The starting design is a 64-residue minibinder against a PD-(D/E)XK endonuclease-like domain-containing protein from a Candidatus Woesearchaeota archaeon. All structures and binding outcomes here are computed, and none has been measured.

Target: MVGQQSEARLVNRWLAKFHRTDPQWTRVRLGQVANHKEAKMYSVILRWADAVFLHDGKIHIVEGKLRPAPGAFGQLELYAELIKVTPEFSQYKSWHVVQILLTPIVDLNMVEQAKKKGILYEVFNDF

Starting binder: SFDFDFSDDPEEDLKQLRFMRRMLRKAIESMLENGLISDEIYRRLISAMNRFFDELEEEVRERQ

Here is the predicted structure of the unmutated complex.
Amino acid sequence: MVGQQSEARLVNRWLAKFHRTDPQWTRVRLGQVANHKEAKMYSVILRWADAVFLHDGKIHIVEGKLRPAPGAFGQLELYAELIKVTPEFSQYKSWHVVQILLTPIVDLNMVEQAKKKGILYEVFNDF
Amino acid sequence: SFDFDFSDDPEEDLKQLRFMRRMLRKAIESMLENGLISDEIYRRLISAMNRFFDELEEEVRERQ
């Protein structure tokens, strides 16, 4: 859909501008399941984070939202726990996790909520 | 990215959120049962899951 393509463009343009030389992955599935049978059963839940990147000894989880909503914070909080148990990132499981809500919109209520939760609210509209 | 598609039927929305919560809980329990996570990590994941779905269910009620 157009909105999903625009959110992907938002994230990719931001990474290219500010984190070009940082190790990074996009559309990152987080968590794990014990077996293949359960993977199919849980696929609706084991969604991907828009991006993960490494910078300054910290692992950053990015969610791009054209219109931020409160559910984005819960999503980032869940991903911050899941990444600690994701085999592809096991060498970084002790690293501090930085959570980033990336959006072209300034929503003052959401900015204040992000601050209370320790989530970075990053504004970017050149995409 | 996780997008819950809120509808004009709050009872169906809540039913879907409860199903999704049950499925995620089962996945986390399976991780614990198979020794993939510690009891501490399990408790943190369950707590994060509950906060996430509690917020979504509240949003369903507020949209009425």
């Amino acid at each position: 859909m157009v909105g999903q393509q625009s959110e992907a463009r938002l994230v990719n343009r931001w990474l290219a501008k500010f984190h070009r030389t940082d190790p990074q992955w996009t559309r990152v599935r987080l968590g794990q399941v014990a077996n293949h049978k359960e993977a199919k059963m849980y696929s609706v839940i084991l969604r991907w984070a828009d991006a993960v990147f490494l910078h300054d000894g910290k692992i950053h989880i990015v969610e791009g939202k054209l219109r931020p909503a409160p559910g984005a914070f819960g999503q980032l909080e869940l991903y911050a726990e899941l990444i600690k148990v994701t085999p592809e990132f096991s060498q970084y499981k002790s690293w501090h996790v930085v959570q980033i809500l990336l959006t072209p919109i300034v929503d003052l209520n959401m900015v204040e909520q992000a601050k209370k939760k320790g989530i970075l609210y990053e504004v970017f509209n050149d995409f | 990215s996780f997008d819950f598609d809120f509808s004009d039927d709050p009872e169906e929305d809540l039913k879907q959120l409860r199903f999704m919560r049950r499925m995620l809980r089962k996945a986390i329990e399976s991780m614990l049962e198979n020794g993939l996570i510690s009891d501490e990590i399990y408790r943190r994941l369950i707590s994060a899951m509950n906060r996430f779905f509690d917020e979504l269910e509240e949003e369903v009620r507020e949209r009425q």

The binder's opening loop lies against the target's Trp48 and Lys65. Its first helix meets the target between Glu38 and Ile45, and its second runs along the target helix spanning Gly74 to Val85. This design is the first lead, and each variant is built on and compared with the current lead.

## Positions 24, 44 and 45

Do leucine 24 to lysine, arginine 44 to glutamate and leucine 45 to aspartate together hurt binding? Yes, predicted binding suffers badly, and no reliable pose emerges.

In the lead, Leu24 grazes the target's Ile45 and Leu78, Arg44 forms a salt bridge with Glu81, and Leu45 rests on Glu81 and Leu82. The swaps put charges on a greasy surface and acids beside an acid. Any of them could be responsible.

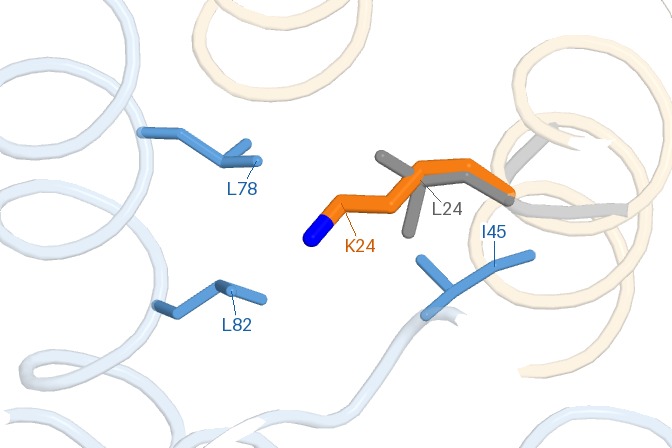
Leucine 24 to lysine, overlaid on the earlier pose, with the old side chain gray, the new one orange and target residues Ile45, Leu78 and Leu82 blue. Here and below, any dashes link polar atoms that lie close in one sampled model; the text follows the consensus of the predictions, so the two can differ.

## Position 3

Is aspartate 3 to glutamate worth synthesizing for tighter binding? Probably not, as predicted binding looks unchanged.

Asp3 pairs with the target's Lys65 but also sits near the like-charged Glu7. The longer glutamate loses the salt bridge and stays near Glu7, suggesting that the bridge contributes little.

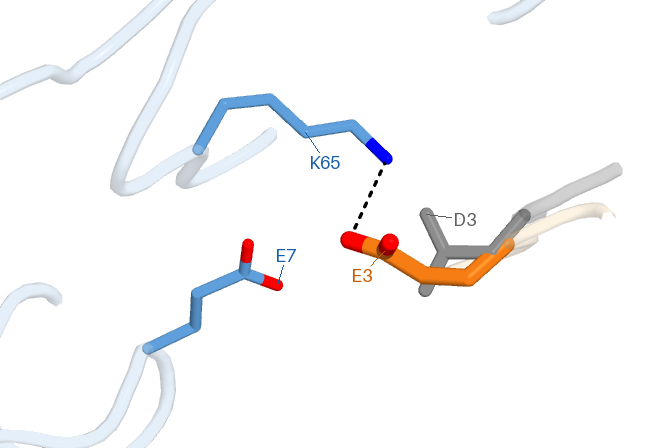
Aspartate 3 to glutamate, with target Glu7 and Lys65.

## Position 27

Would alanine 27 to tryptophan bind more weakly or more strongly? More strongly, the prediction says.

Ala27 reaches only the target's Tyr42. Tryptophan also contacts Gly31, Val33, Ile45, Leu46 and Leu82, and hydrogen-bonds to the Gln32 backbone. Its large ring appears to fill a hydrophobic hollow that alanine leaves empty. This variant becomes the current lead.

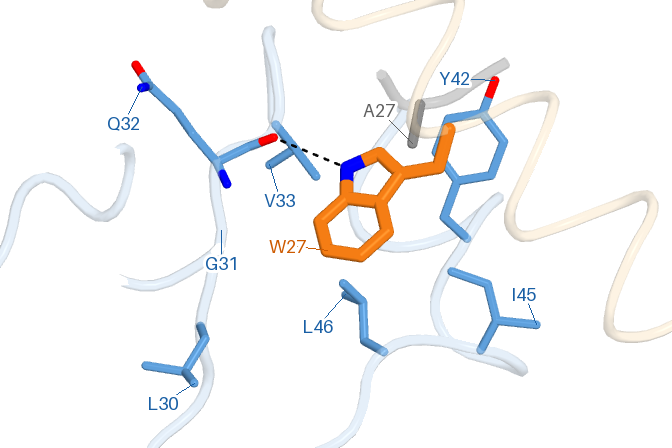
Alanine 27 to tryptophan, with target Gly31, Gln32, Val33, Tyr42, Ile45 and Leu46.

## Position 34

Does asparagine 34 to histidine bind better or worse? Neither, it is predicted to be about the same.

Both side chains lean on the target's Ala34, and the ring finds no new partner. Asn34 stays.

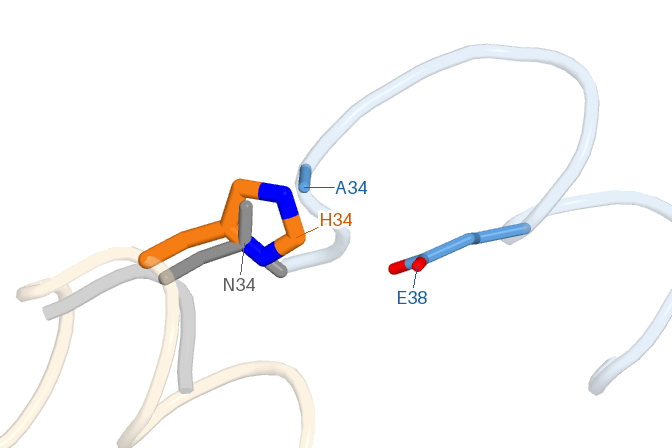
Asparagine 34 to histidine, with target Ala34 and Glu38.

## Position 45

Suppose leucine 45 to arginine is introduced: is binding predicted to drop? Yes, steeply, and the complex can no longer be modelled with confidence.

Leu45 lies against the target's Glu81 and Leu82. Although arginine could in principle pair with the glutamate, the site seems to need a compact nonpolar side chain. This swap alone is enough to unsettle the model.

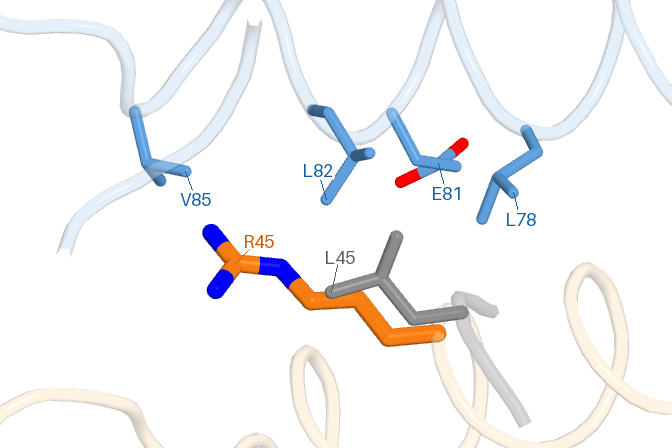
Leucine 45 to arginine, with target Leu78, Glu81, Leu82 and Val85.

## Position 55

Does glutamate 55 to methionine hurt binding? No, it is predicted to help.

Both residues cover the target's Pro70 and Gly71. That patch offers no charged partner, so methionine's nonpolar chain probably suits it better. Elsewhere, the binder's Phe2 gains contact with Gln75, and its Leu36 with Ala34. Met55 joins the current lead.

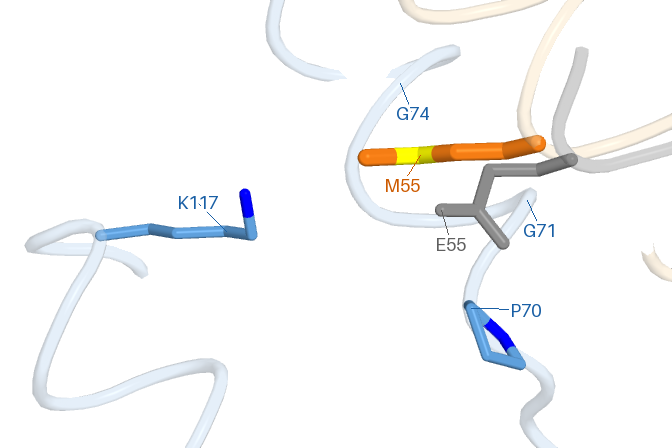
Glutamate 55 to methionine, with target Pro70, Gly71, Gly74 and Lys117.

## Positions 41 and 52

Is a variant with isoleucine 41 to alanine and phenylalanine 52 to tryptophan worth making? Very likely, since predicted binding improves greatly.

Position 41 only skims the target's Val85, before and after. Trp52 keeps phenylalanine's contacts with Gly71, Gly74, Gln75 and Leu78, and adds a hydrogen bond to the Gly71 backbone. Glycines leave room for a broad ring against a helix, making Trp52 a plausible contributor, but the swaps are not separated here. Both are carried forward.

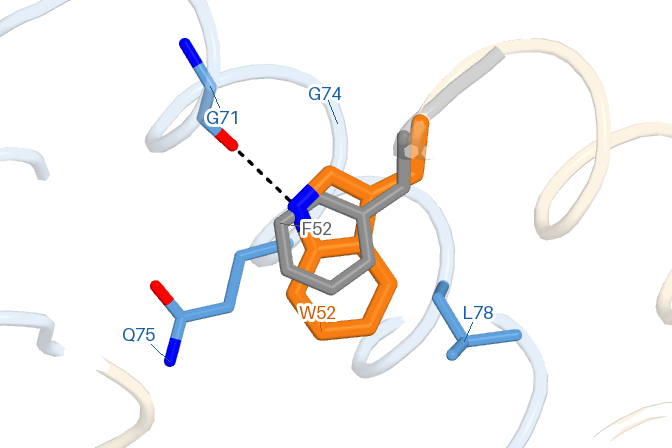
Phenylalanine 52 to tryptophan, with target Gly71, Gly74, Gln75 and Leu78.

## Position 1

Would serine 1 to histidine weaken or strengthen binding? Probably neither, as the predictions are roughly equal.

Ser1 hydrogen-bonds with the target's Trp48 and Asp50. Histidine bonds with both too, lies against Trp48 and adds a hydrogen bond involving Tyr79. The extra contacts bring no evident gain, so serine stays.

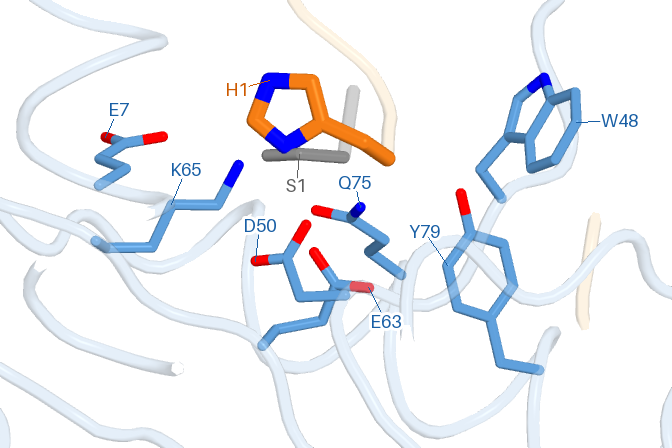
Serine 1 to histidine, with target Trp48, Asp50, Lys65 and Tyr79.

## Position 3 again

Does aspartate 3 to tyrosine bind better or worse than the current lead? It is expected to bind about as well.

Tyrosine only brushes the target's Gln4. It gives up both the attraction to Lys65 and the repulsion from Glu7. As with glutamate, the salt bridge appears dispensable.

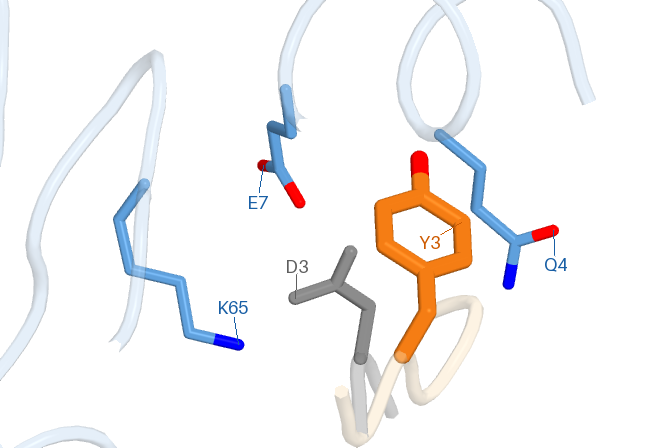
Aspartate 3 to tyrosine, with target Gln4, Glu7 and Lys65.

## Positions 27 and 52

With tryptophan 27 to alanine and tryptophan 52 to phenylalanine, is binding predicted to fall? Yes, it is.

Ala27 withdraws from the hollow and hardly reaches the target's Tyr42. Phe52 keeps Gly74, Gln75 and Leu78 but loses Gly71 and its hydrogen bond. The result fits the earlier gain at position 27, though it cannot show each ring's share. Both tryptophans stay.

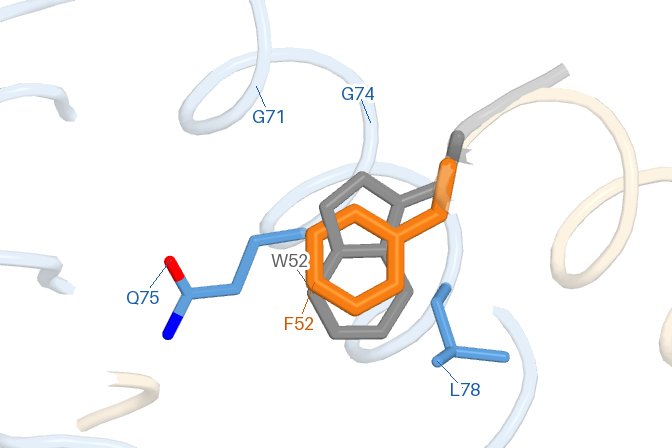
Tryptophan 52 to phenylalanine, with target Gly71, Gly74, Gln75 and Leu78.

## Positions 24 and 45

Do leucine 24 to phenylalanine and leucine 45 to tyrosine hurt binding? Yes, predicted binding suffers greatly.

Phe24 sits more firmly on the target's Ile45 and Leu78. Tyr45 keeps Glu81 and Leu82, adds Val85 and hydrogen-bonds to the Glu81 backbone, while the binder's Met31 loses Gln32. These mostly added contacts do not explain the drop. The rings may crowd a snug interface, but neither can be blamed alone.

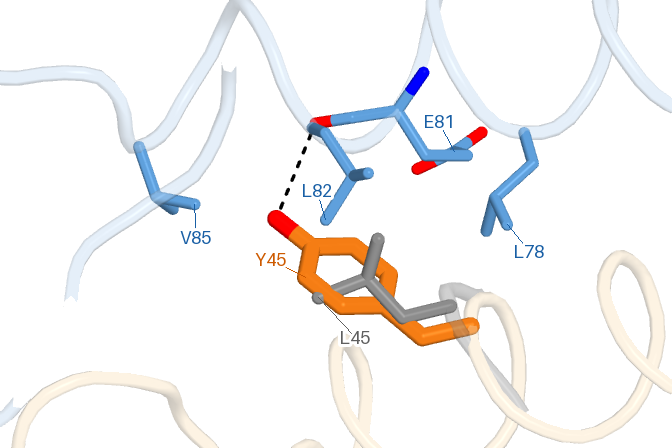
Leucine 45 to tyrosine, with target Leu78, Glu81, Leu82 and Val85.

## Position 59

Is glutamate 59 to glycine worth ordering for tighter binding? Probably not, since the prediction holds level.

Glu59 just skirts the target's Ala69, Pro70 and Gly71, and glycine makes no lasting contact. This edge of the interface seems to carry little weight.

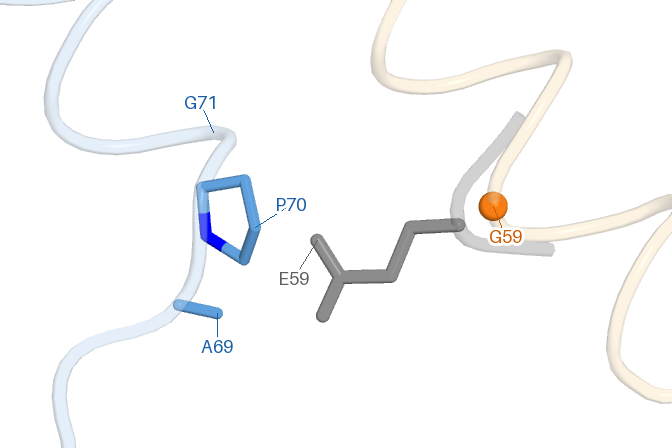
Glutamate 59 to glycine, with target Ala69, Pro70 and Gly71.

## Position 20

Would methionine 20 to phenylalanine bind more weakly or more strongly? Probably neither, by prediction.

The ring turns a glancing contact with the target's Ile45 into a firmer one, while the binder's Trp27 loses Val33. The two changes may offset each other, and Met20 stays.

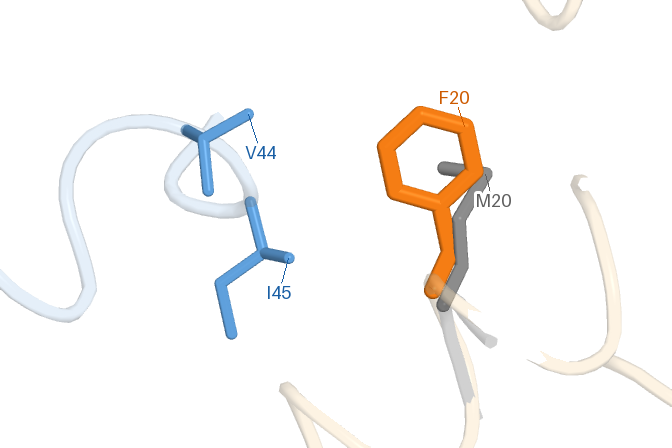
Methionine 20 to phenylalanine, with target Val44 and Ile45.

## Position 26

Is binding better or worse with lysine 26 to phenylalanine? Predicted binding is about the same.

Lys26 lies along the target's Tyr42 and shares a backbone hydrogen bond with it. Phenylalanine keeps the packing without that bond. Lysine's hydrocarbon stem seems to cover the tyrosine well enough.

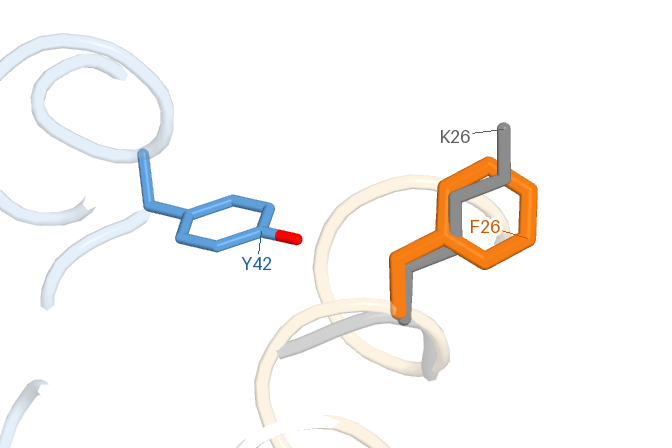
Lysine 26 to phenylalanine, with target Tyr42.

## Position 59 again

If glutamate 59 to leucine is introduced, is binding predicted to drop? No, it should stay level.

Leucine, like glutamate, only grazes the target's Pro70 and Gly71. Position 59 is probably too far out for a nonpolar side chain to help as it does at 55.

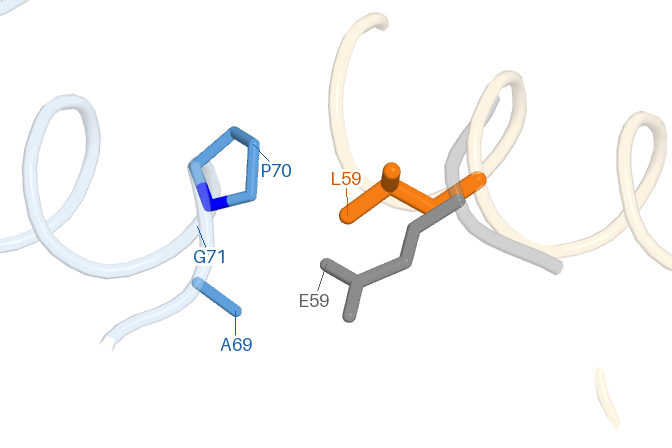
Glutamate 59 to leucine, with target Ala69, Pro70 and Gly71.

## Positions 1, 5 and 32

Do serine 1 to glycine, aspartate 5 to proline and leucine 32 to histidine hurt binding? No, together they are predicted to help.

Gly1 keeps serine's backbone hydrogen bonds with the target's Trp48 and Asp50. Positions 5 and 32 make no stable target contact before or after, and elsewhere the binder's Phe2 loses Arg47 and its Trp27 loses Val33. The contacts leave the gain unexplained. Proline might stiffen the loop, but no swap is isolated. All three enter the current lead.

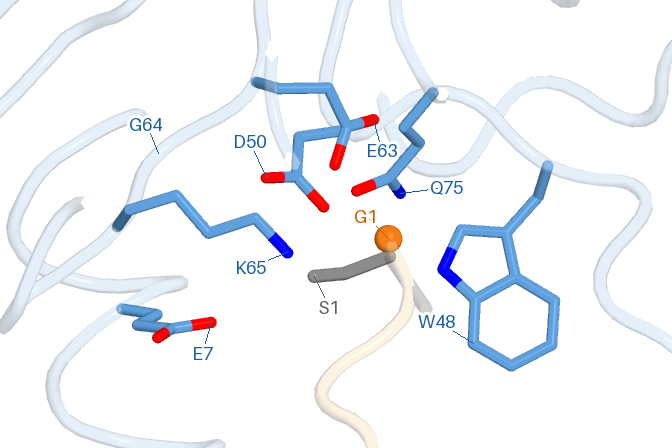
Serine 1 to glycine, with target Trp48, Asp50 and Lys65.

## Position 33

Is glutamate 33 to arginine worth synthesizing? Probably not, as predicted binding looks unchanged.

Glu33 has no regular partner on the target. Arginine comes just within reach of Glu38 but forms no salt bridge, so the opposite charge seems to buy little. The binder's Trp27 gains contact with Leu30, also without evident benefit.

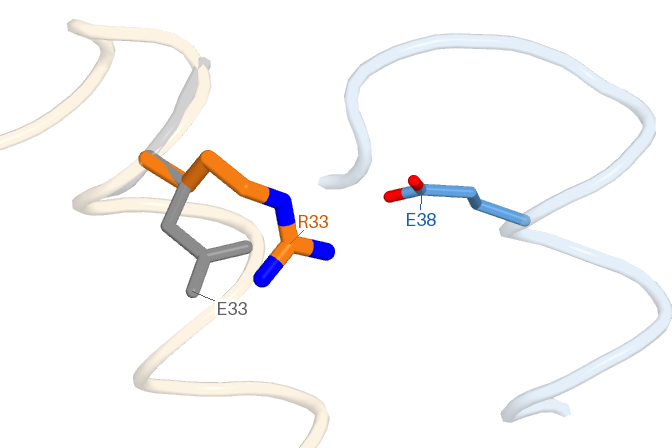
Glutamate 33 to arginine, with target Glu38.

## What this target wants

The best design carries Gly1, Pro5, Trp27, His32, Ala41, Trp52 and Met55. Its interface is modelled with confidence, and it is predicted to bind far better than the start.

Best binder: GFDFPFSDDPEEDLKQLRFMRRMLRKWIESMHENGLISDEAYRRLISAMNRWFDMLEEEVRERQ

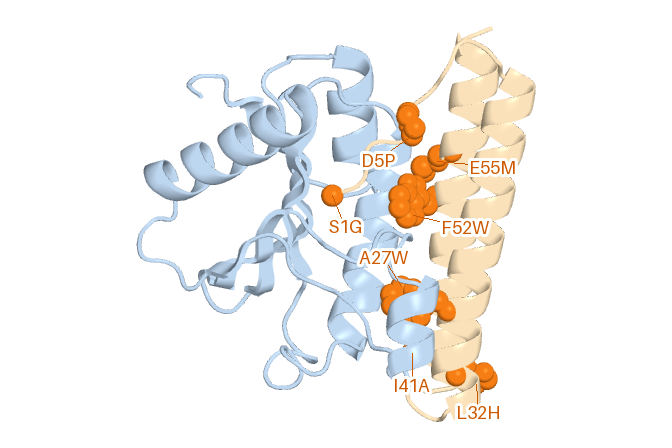
The whole complex, with the target pale blue, the binder pale orange and side chains that differ from the start as orange spheres.

The predictions favor an interface carried by binder positions 27, 45 and 52. Position 27 wants a large aromatic that fills the hollow by the target's Tyr42, Ile45 and Leu82 and bonds to the Gln32 backbone. Position 45 favors leucine against Glu81 and Leu82. Tryptophan suits position 52, over Gly71 and Gly74, though it is never tested alone, and methionine beats glutamate at 55.

Around this core, the best model keeps salt bridges from the binder's Arg44 and Arg51 to the target's Glu81 and Glu77, and backbone hydrogen bonds from its first two residues. The single swaps tried at 1, 3, 20, 26, 33, 34 and 59 make little predicted difference, even when they add contacts. The predictions argue most strongly against charge or extra bulk around positions 24 and 45, with arginine at 45 the one such swap that is damaging when tested on its own.